Refining a minibinder against a 4Fe-4S ferredoxin-type protein

The starting design is a helical minibinder of 89 residues, resting against loops and short helices of a 4Fe-4S ferredoxin-type domain-containing protein. All structures and binding outcomes here are computed, and none has been tested by experiment.

Target: MPGLLIRKEIAMALKIFEDCVACGACEPVCPNQAISEGDPLYVIDPEKCTECVGFYDEPQCVPVCPVDCIHPDPGYRETKEELLQKKERLQAS

Starting design: PPLSKRERRRLRRHLARLLIAIIFEYVGRGYSKEEIREVARRIMREMFRELSEEEIDRMVDRQVEVYYELFKDPEFREMMREFVRRYFQ

Predicted starting complex, target first:
Amino acid sequence: MPGLLIRKEIAMALKIFEDCVACGACEPVCPNQAISEGDPLYVIDPEKCTECVGFYDEPQCVPVCPVDCIHPDPGYRETKEELLQKKERLQAS
Amino acid sequence: PPLSKRERRRLRRHLARLLIAIIFEYVGRGYSKEEIREVARRIMREMFRELSEEEIDRMVDRQVEVYYELFKDPEFREMMREFVRRYFQ
């Protein structure tokens, strides 16, 4: 049945965008250590980002950004179930 | 000459880091949100004269609104202590 989509809660890995000033405030609040300094911007590793599912009710990096440059990445769409499985996988490593 | 994109990013980075530390310190001293906003606006305007006052105030107001309540939480303060120490010691 192509085109028959079951509406799911789709979450997207967060991404740091061009407005980033590289202050670093988002790094210490990530429960998966998914955020690190890049050049010239900080970077979120989509393989480590669970959007805080399983840790907090909301992503912790978004509110601490002084320029509001952290948003969902449409290239990394994951369901809550997939994010919980990702969390379990990361913790078992 | 007008600021390059790189120079403007560097100034905004320094402003953001220093501002987080100011809010951290003043919340710890028991100042009100409004007192912190006023002090921060005055300090940042003096230190970052290359940026417009409108942009400075916008950044100050945003960070005070976000960090004032967060820094009242002891767990969040501890999480951010290393960040504050790294950039303002």

The binder's first helix lines the target loop from Glu18 to Cys23, its third meets the target from Val64 to Asp68, and its fourth covers target Cys23 to Ala25, Pro28 and Val29. Each round alters the running best, initially this design, and is compared with it. Below, residues belong to the binder unless marked as the target's.

Q: Arg17 hydrogen-bonds to the backbone of target Ala22 and Cys23, Tyr67 to that of target Val64, and Phe83 covers target Cys23 to Ala25. Would R17Y+Y67F+F83M be a predicted step backward?

A: Yes, a large one, and no reliable bound structure emerges. Losing hydrogen-bonding groups and a flat ring together may be too much.

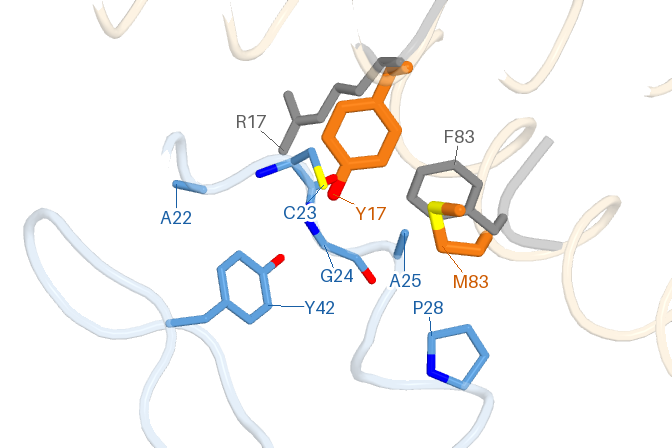
F83M and R17Y overlaid on the earlier pose near target Ala22 to Ala25, with old side chains gray, new ones orange and target residues blue. The close-ups each come from a single predicted structure, whose polar contacts are dashed; some don't hold up in repeat predictions, and the text doesn't count them.

Q: In the fourth helix, Met80 touches target Ala25, while Tyr87 grazes target Cys23 and Tyr42. Is M80F+Y87H something I'd regret ordering, going by predicted binding?

A: No, predicted binding improves, and this becomes the running best. Phe80 spans target Ala25, Pro28 and Val29, while His87 stays marginal. The ring plausibly covers this nonpolar patch better, though neither substitution is tested alone.

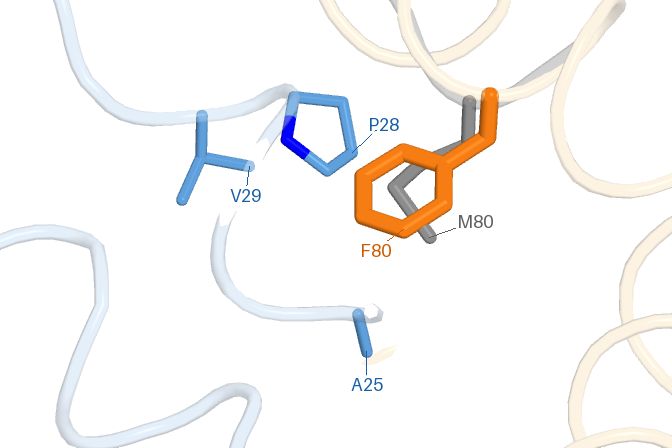
M80F beside target Ala25, Pro28 and Val29.

Q: Gln63 rests on target Pro66, Glu82 has no lasting contact, and Phe83 covers target Gly24 and Ala25. If we make Q63K+E82R+F83Y, do we lose predicted affinity?

A: Yes, it falls sharply. The variant has no trustworthy placement, so there are no contacts to explain why.

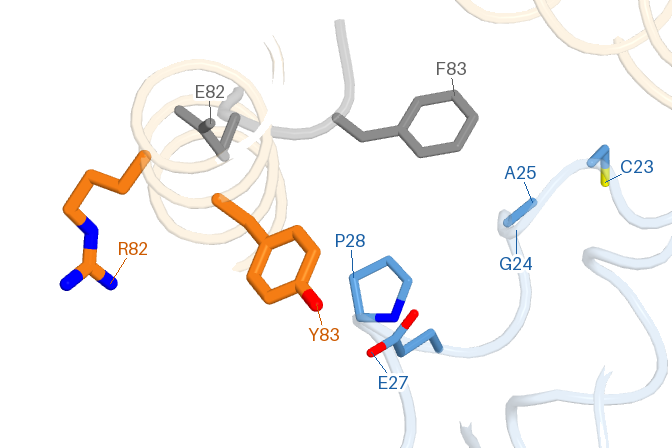
F83Y and E82R overlaid on the earlier pose near target Cys23 to Ala25, Glu27 and Pro28.

Q: Arg12 and Arg13 both touch target Val21; Arg13 also bonds to its backbone and meets target Ala22. Would R12Y+R13Y be expected to bind better or worse than the running best?

A: Worse, in the model. Tyr12 touches target Val21 and Val67, but Tyr13 keeps only target Ala22. The added packing may not repay the lost hydrogen bond.

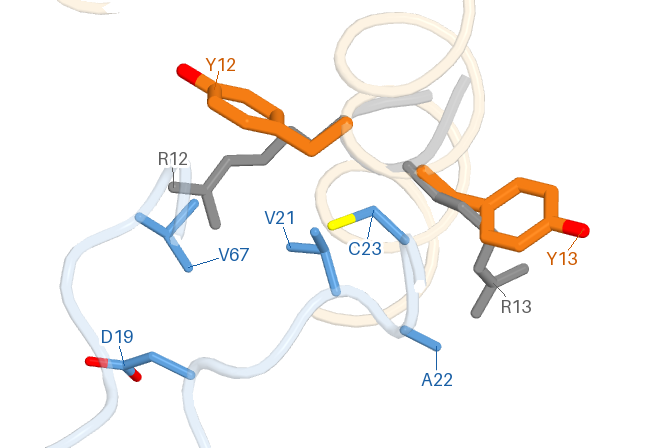
R13Y and R12Y near target Val21, Ala22 and Val67.

Q: Arg9 bonds to the backbone of target Glu18 and Cys20, and Tyr67 to that of target Val64. Would R9A+Y67M set predicted binding back?

A: Yes, badly, leaving no dependable complex. Neither new side chain can donate those hydrogen bonds, which may loosen both helices.

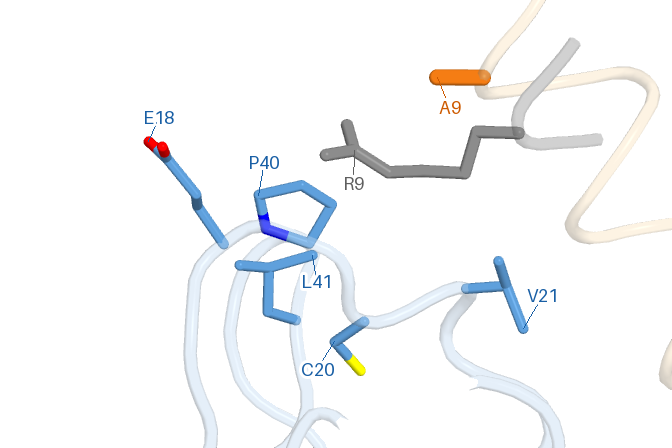
R9A near target Glu18, Cys20 and Val21.

Q: Val66 touches target Pro63 and Val64, Phe76 target Tyr56 and Gln60, and Phe80 target Ala25, Pro28 and Val29. Would I regret ordering V66A+F76Y+F80H?

A: Probably; predicted binding is far worse. Ala66 keeps only target Val64, Tyr76 shifts to target Val29, His80 loses steady contact, and Tyr67's hydrogen bond goes. Smaller or more polar side chains seem to cover this surface poorly.

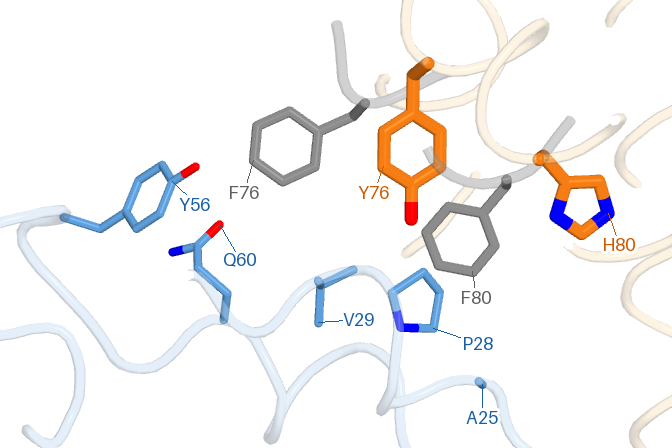
F76Y and F80H near target Ala25, Pro28, Val29 and Tyr56.

Q: Tyr67 packs against and bonds to target Val64, while Glu75 brushes target Tyr56. Does Y67F+E75Y cost predicted affinity?

A: No, it is roughly kept, and the running best stands. Phe67 retains the packing without the bond, and Tyr75 hydrogen-bonds to target Tyr56. Either the changes offset each other or Tyr67's hydroxyl matters little.

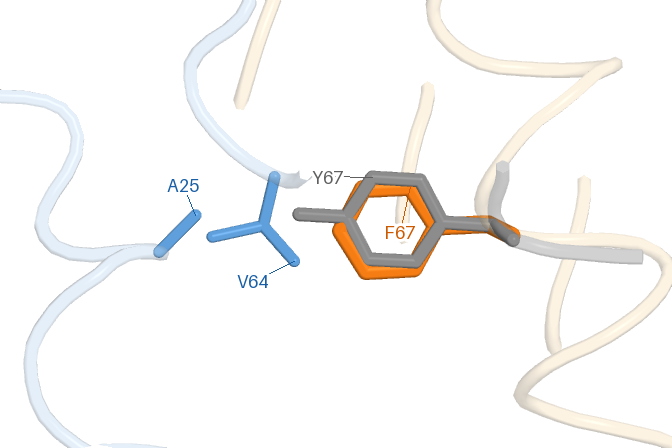
Y67F near target Ala25 and Val64.

Q: Arg17 bonds to target Ala22 and Cys23, while Met79, Phe80 and Phe83 together cover target Gly24, Ala25, Pro28 and Val29. Is R17W+M79F+F80L+F83M predicted to bind better or worse?

A: Far worse, with no credible docking. Removing the rings at 80 and 83 while adding bulk at 17 and 79 may spoil the fit.

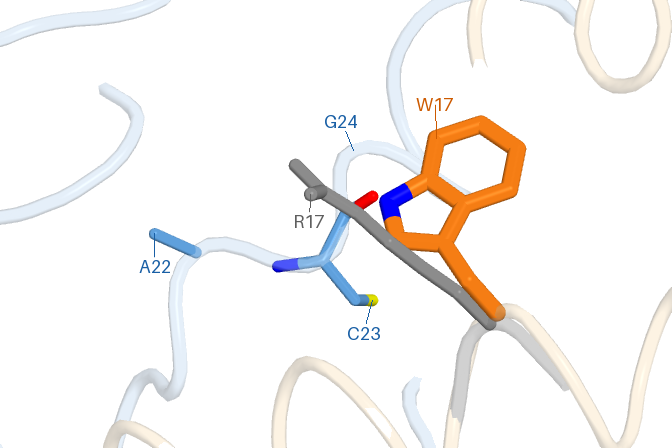
R17W overlaid on the earlier pose near target Ala22, Cys23 and Gly24.

Q: Ile20 grazes target Ala25, Tyr67 bonds to target Val64, and Arg86 has no stable contact. Would I20D+Y67F+R86H be a step backward in the model?

A: Yes, predicted binding worsens greatly, and the placement is uncertain. Since Y67F was tolerated alongside E75Y, a likely suspect is Asp20, a charge beside nonpolar surface.

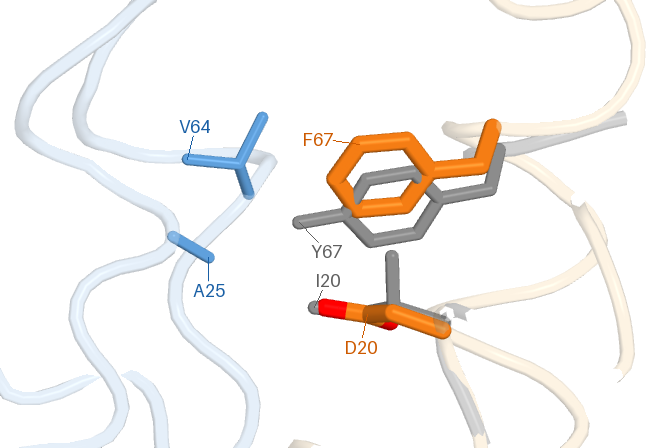
Y67F and I20D near target Ala25 and Val64.

Q: Arg13 and Arg17 bond to the target backbone from Val21 to Cys23, Glu75 brushes target Tyr56, and Phe80 covers target Ala25, Pro28 and Val29. Is R13Y+R17K+E75P+F80M an order I'd regret?

A: Probably; computed binding drops steeply, without a convincing complex. The variant gives up both arginines and a ring, and puts proline in a helix; any could contribute.

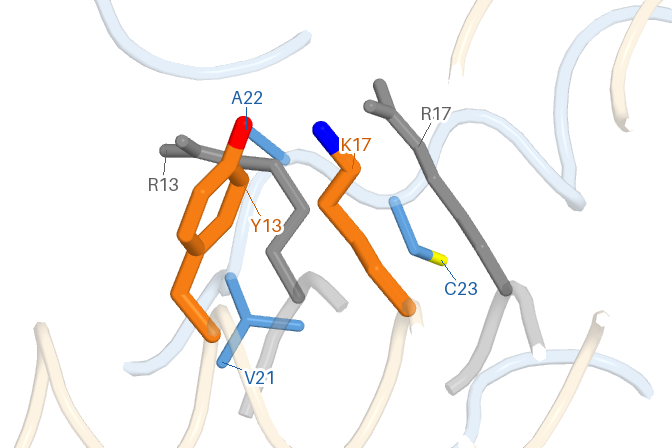
R13Y and R17K near target Val21, Ala22 and Cys23.

Q: Arg12 and Arg13 meet target Val21, Phe80 covers target Ala25, Pro28 and Val29, and His87 skims target Cys23. If we make R12P+R13L+F80Y+H87E, does predicted affinity fall?

A: Yes, a long way, and no clear binding position remains. Proline may distort the first helix, and leucine cannot replace Arg13's hydrogen bond.

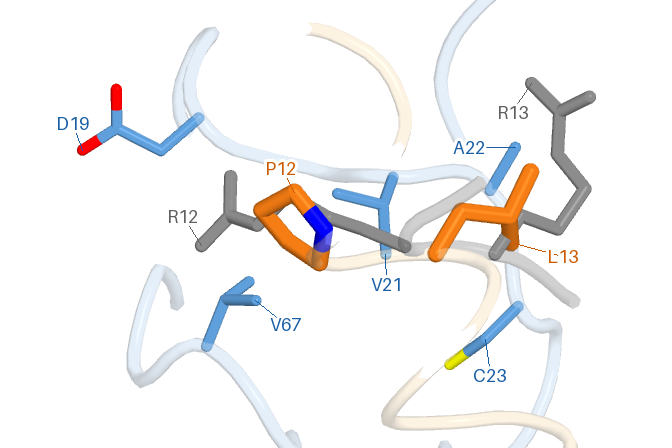
R13L and R12P near target Val21, Ala22 and Val67.

Q: Arg12 touches target Val21, Arg17 bonds to target Ala22 and Cys23, and Gln63 touches target Pro66. Would R12M+R17Y+Q63M be expected to bind better or worse than the running best?

A: Neither; the prediction is about the same, so nothing carries forward. Met12, Tyr17 and Met63 keep the packing on target Val21, Cys23 and Pro66, respectively. Arg17's hydrogen bonds appear dispensable here, so R17Y alone may not explain the first round.

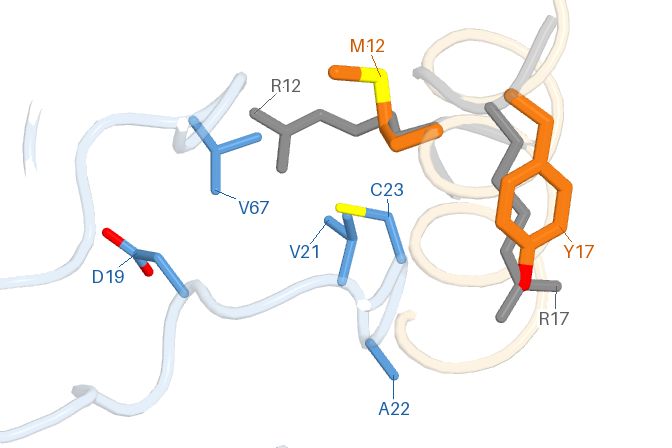
R17Y and R12M near target Val21, Ala22 and Cys23.

Q: Arg12 touches target Val21, Met59 grazes target Pro66 and Val67, Phe76 meets target Tyr56 and Gln60, and Phe83 covers target Gly24 and Ala25. Would R12L+M59A+F76M+F83M be a predicted step backward?

A: Yes, a big one. Leu12 and Met83 make only glancing contact, Ala59 and Met76 nothing steady, and neighboring Met79 and Phe80 lose packing. A ring at 83 may help seat the whole fourth helix.

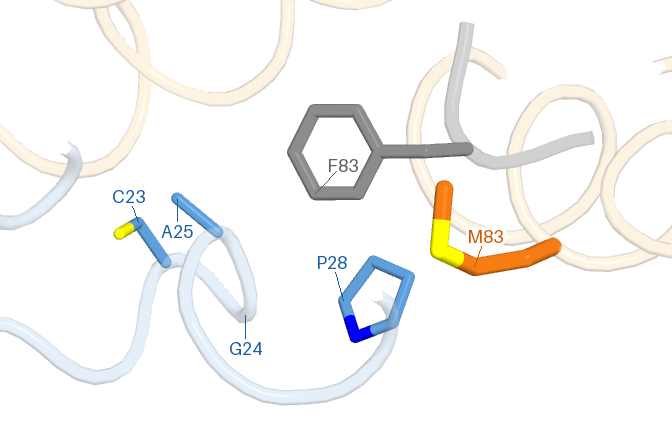
F83M near target Cys23 to Ala25 and Pro28.

Q: Arg12 touches target Val21, Glu46 has no lasting contact, Gln63 rests on target Pro66, and Phe83 covers target Gly24 and Ala25. Would I regret ordering R12K+E46L+Q63K+F83Y?

A: No, predicted binding improves, giving a new running best. Lys12 keeps target Val21, and Leu46 stays uninvolved. Lys63 bonds to the backbone of target Pro63 and Cys65 and forms a salt bridge with target Asp68, while Tyr83 bonds to the backbone of target Cys23. These bonds plausibly help, yet Q63K and F83Y fared poorly alongside E82R, so context matters.

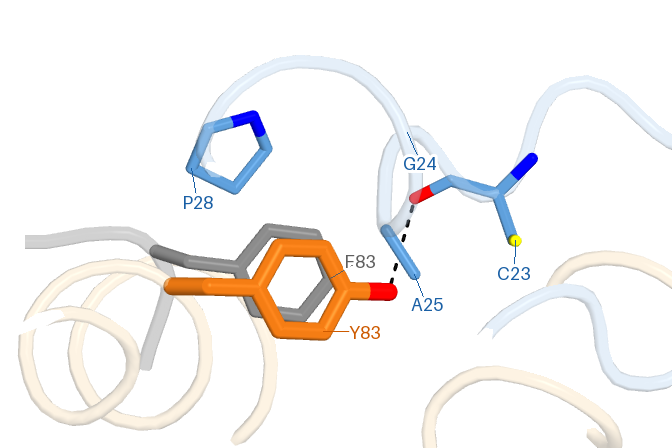
F83Y near target Cys23 to Ala25 and Pro28.

Q: Lys5 and Met59 lack steady contacts, and Met79 touches target Pro28 and Val29. If we make K5P+M59R+M79I, do we lose predicted affinity?

A: No, it holds about level, and the running best stays. Pro5 and Arg59 make no lasting contact, and Ile79 keeps only target Pro28, suggesting some latitude at 79.

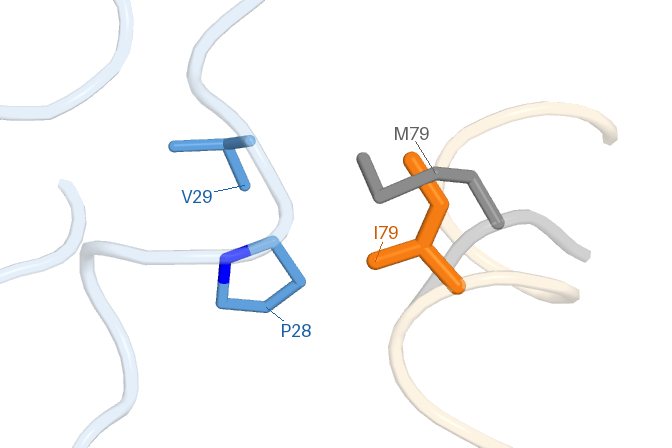
M79I beside target Pro28 and Val29.

Q: Ile22 and Glu82 have no stable contacts, and Phe76 now touches target Val29. Is I22T+F76G+E82R predicted to bind better or worse than the running best?

A: Better, and it takes over as the running best. None of the new residues steadily touches the target; Ala16 gains target Cys23 while Ile20 loses target Pro66. The contacts do not explain the gain, but Phe76 seems dispensable, and Arg82 can evidently coexist with Lys63 and Tyr83.

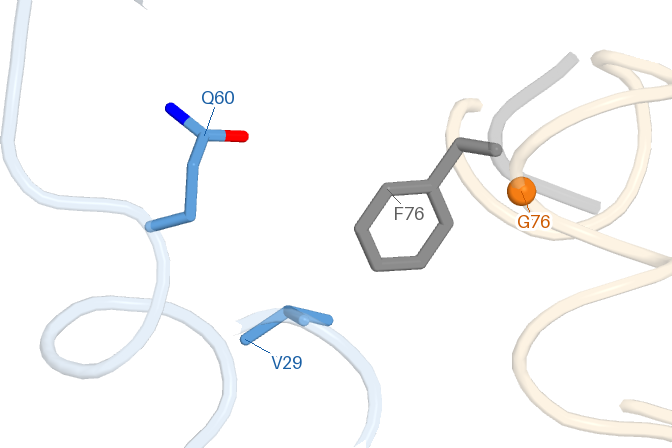
F76G near target Val29 and Gln60.

Q: Arg9 bonds to target Cys20, Phe48 in a loop touches target Val67, and Lys63 bonds to target Pro63, Cys65 and Asp68. Would R9Y+F48W+K63F be a step backward in the model?

A: Yes, predicted binding worsens severely, with no reliable complex. The new rings cannot supply the lost positive charges and may crowd the interface.

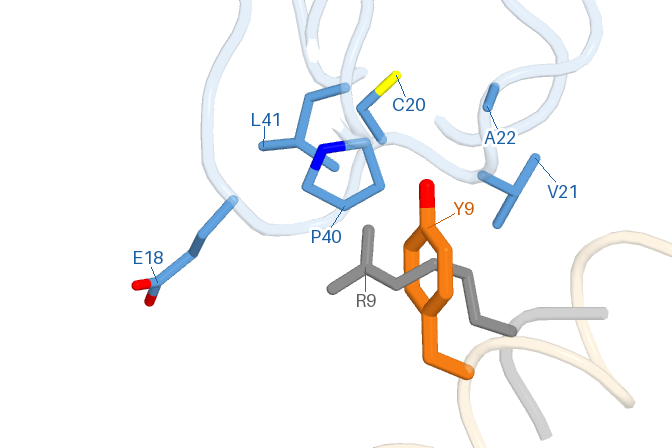
R9Y near target Glu18, Cys20 and Val21.

Q: Arg9 bonds to target Cys20, Ala16 touches target Cys23 and Pro66, Leu19 grazes target Pro66, and Tyr67 bonds to target Val64. Is R9Y+A16Q+L19R+Y67F something I'd regret ordering?

A: Probably; predicted binding is much weaker, and the variant finds no convincing position. Arg9 is lost again, and glutamine may be too large for Ala16's space.

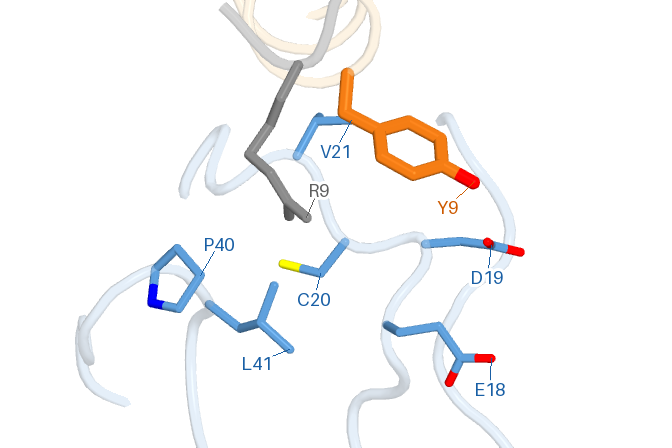
R9Y overlaid on the earlier pose near target Glu18, Cys20 and Val21.

The best design overall combines M80F+Y87H, R12K+E46L+Q63K+F83Y and I22T+F76G+E82R. It is predicted to bind far better than the start, with a confidently modeled interface.

Final design: PPLSKRERRRLKRHLARLLIATIFEYVGRGYSKEEIREVARRIMRLMFRELSEEEIDRMVDRKVEVYYELFKDPEGREMFRRYVRRHFQ

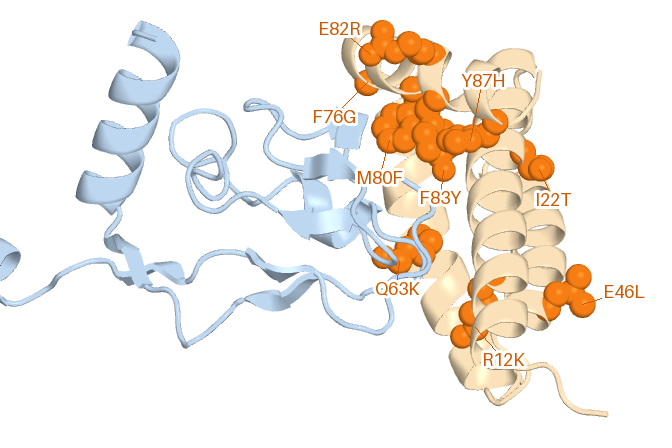
The final complex, with the target pale blue, the binder pale orange and side chains that differ from the start as orange spheres.

The predictions favor a binder that hydrogen-bonds to the target's exposed backbone and covers the nonpolar residues beside it. Substitutions came in groups, so individual preferences remain inferences. Along target Cys20 to Cys23, they favor arginine at 9 and 13, as every variant replacing either lost ground, and a small residue at 16. Positions 12 and 17 are more forgiving: lysine or methionine serves at 12, and arginine or tyrosine at 17.

Around target Pro63 to Asp68, they favor positive side chains at 62 and 63 to meet the aspartate, valine at 66, and an aromatic ring at 67. Over target Cys23 to Val29, they favor a nonpolar residue at 79, phenylalanine at 80, and a ring at 83, where tyrosine can also bond to the backbone.

The changes to avoid, on these predictions, are removing the rings at 80 and 83, placing a charge at 20, and putting proline within a contacting helix.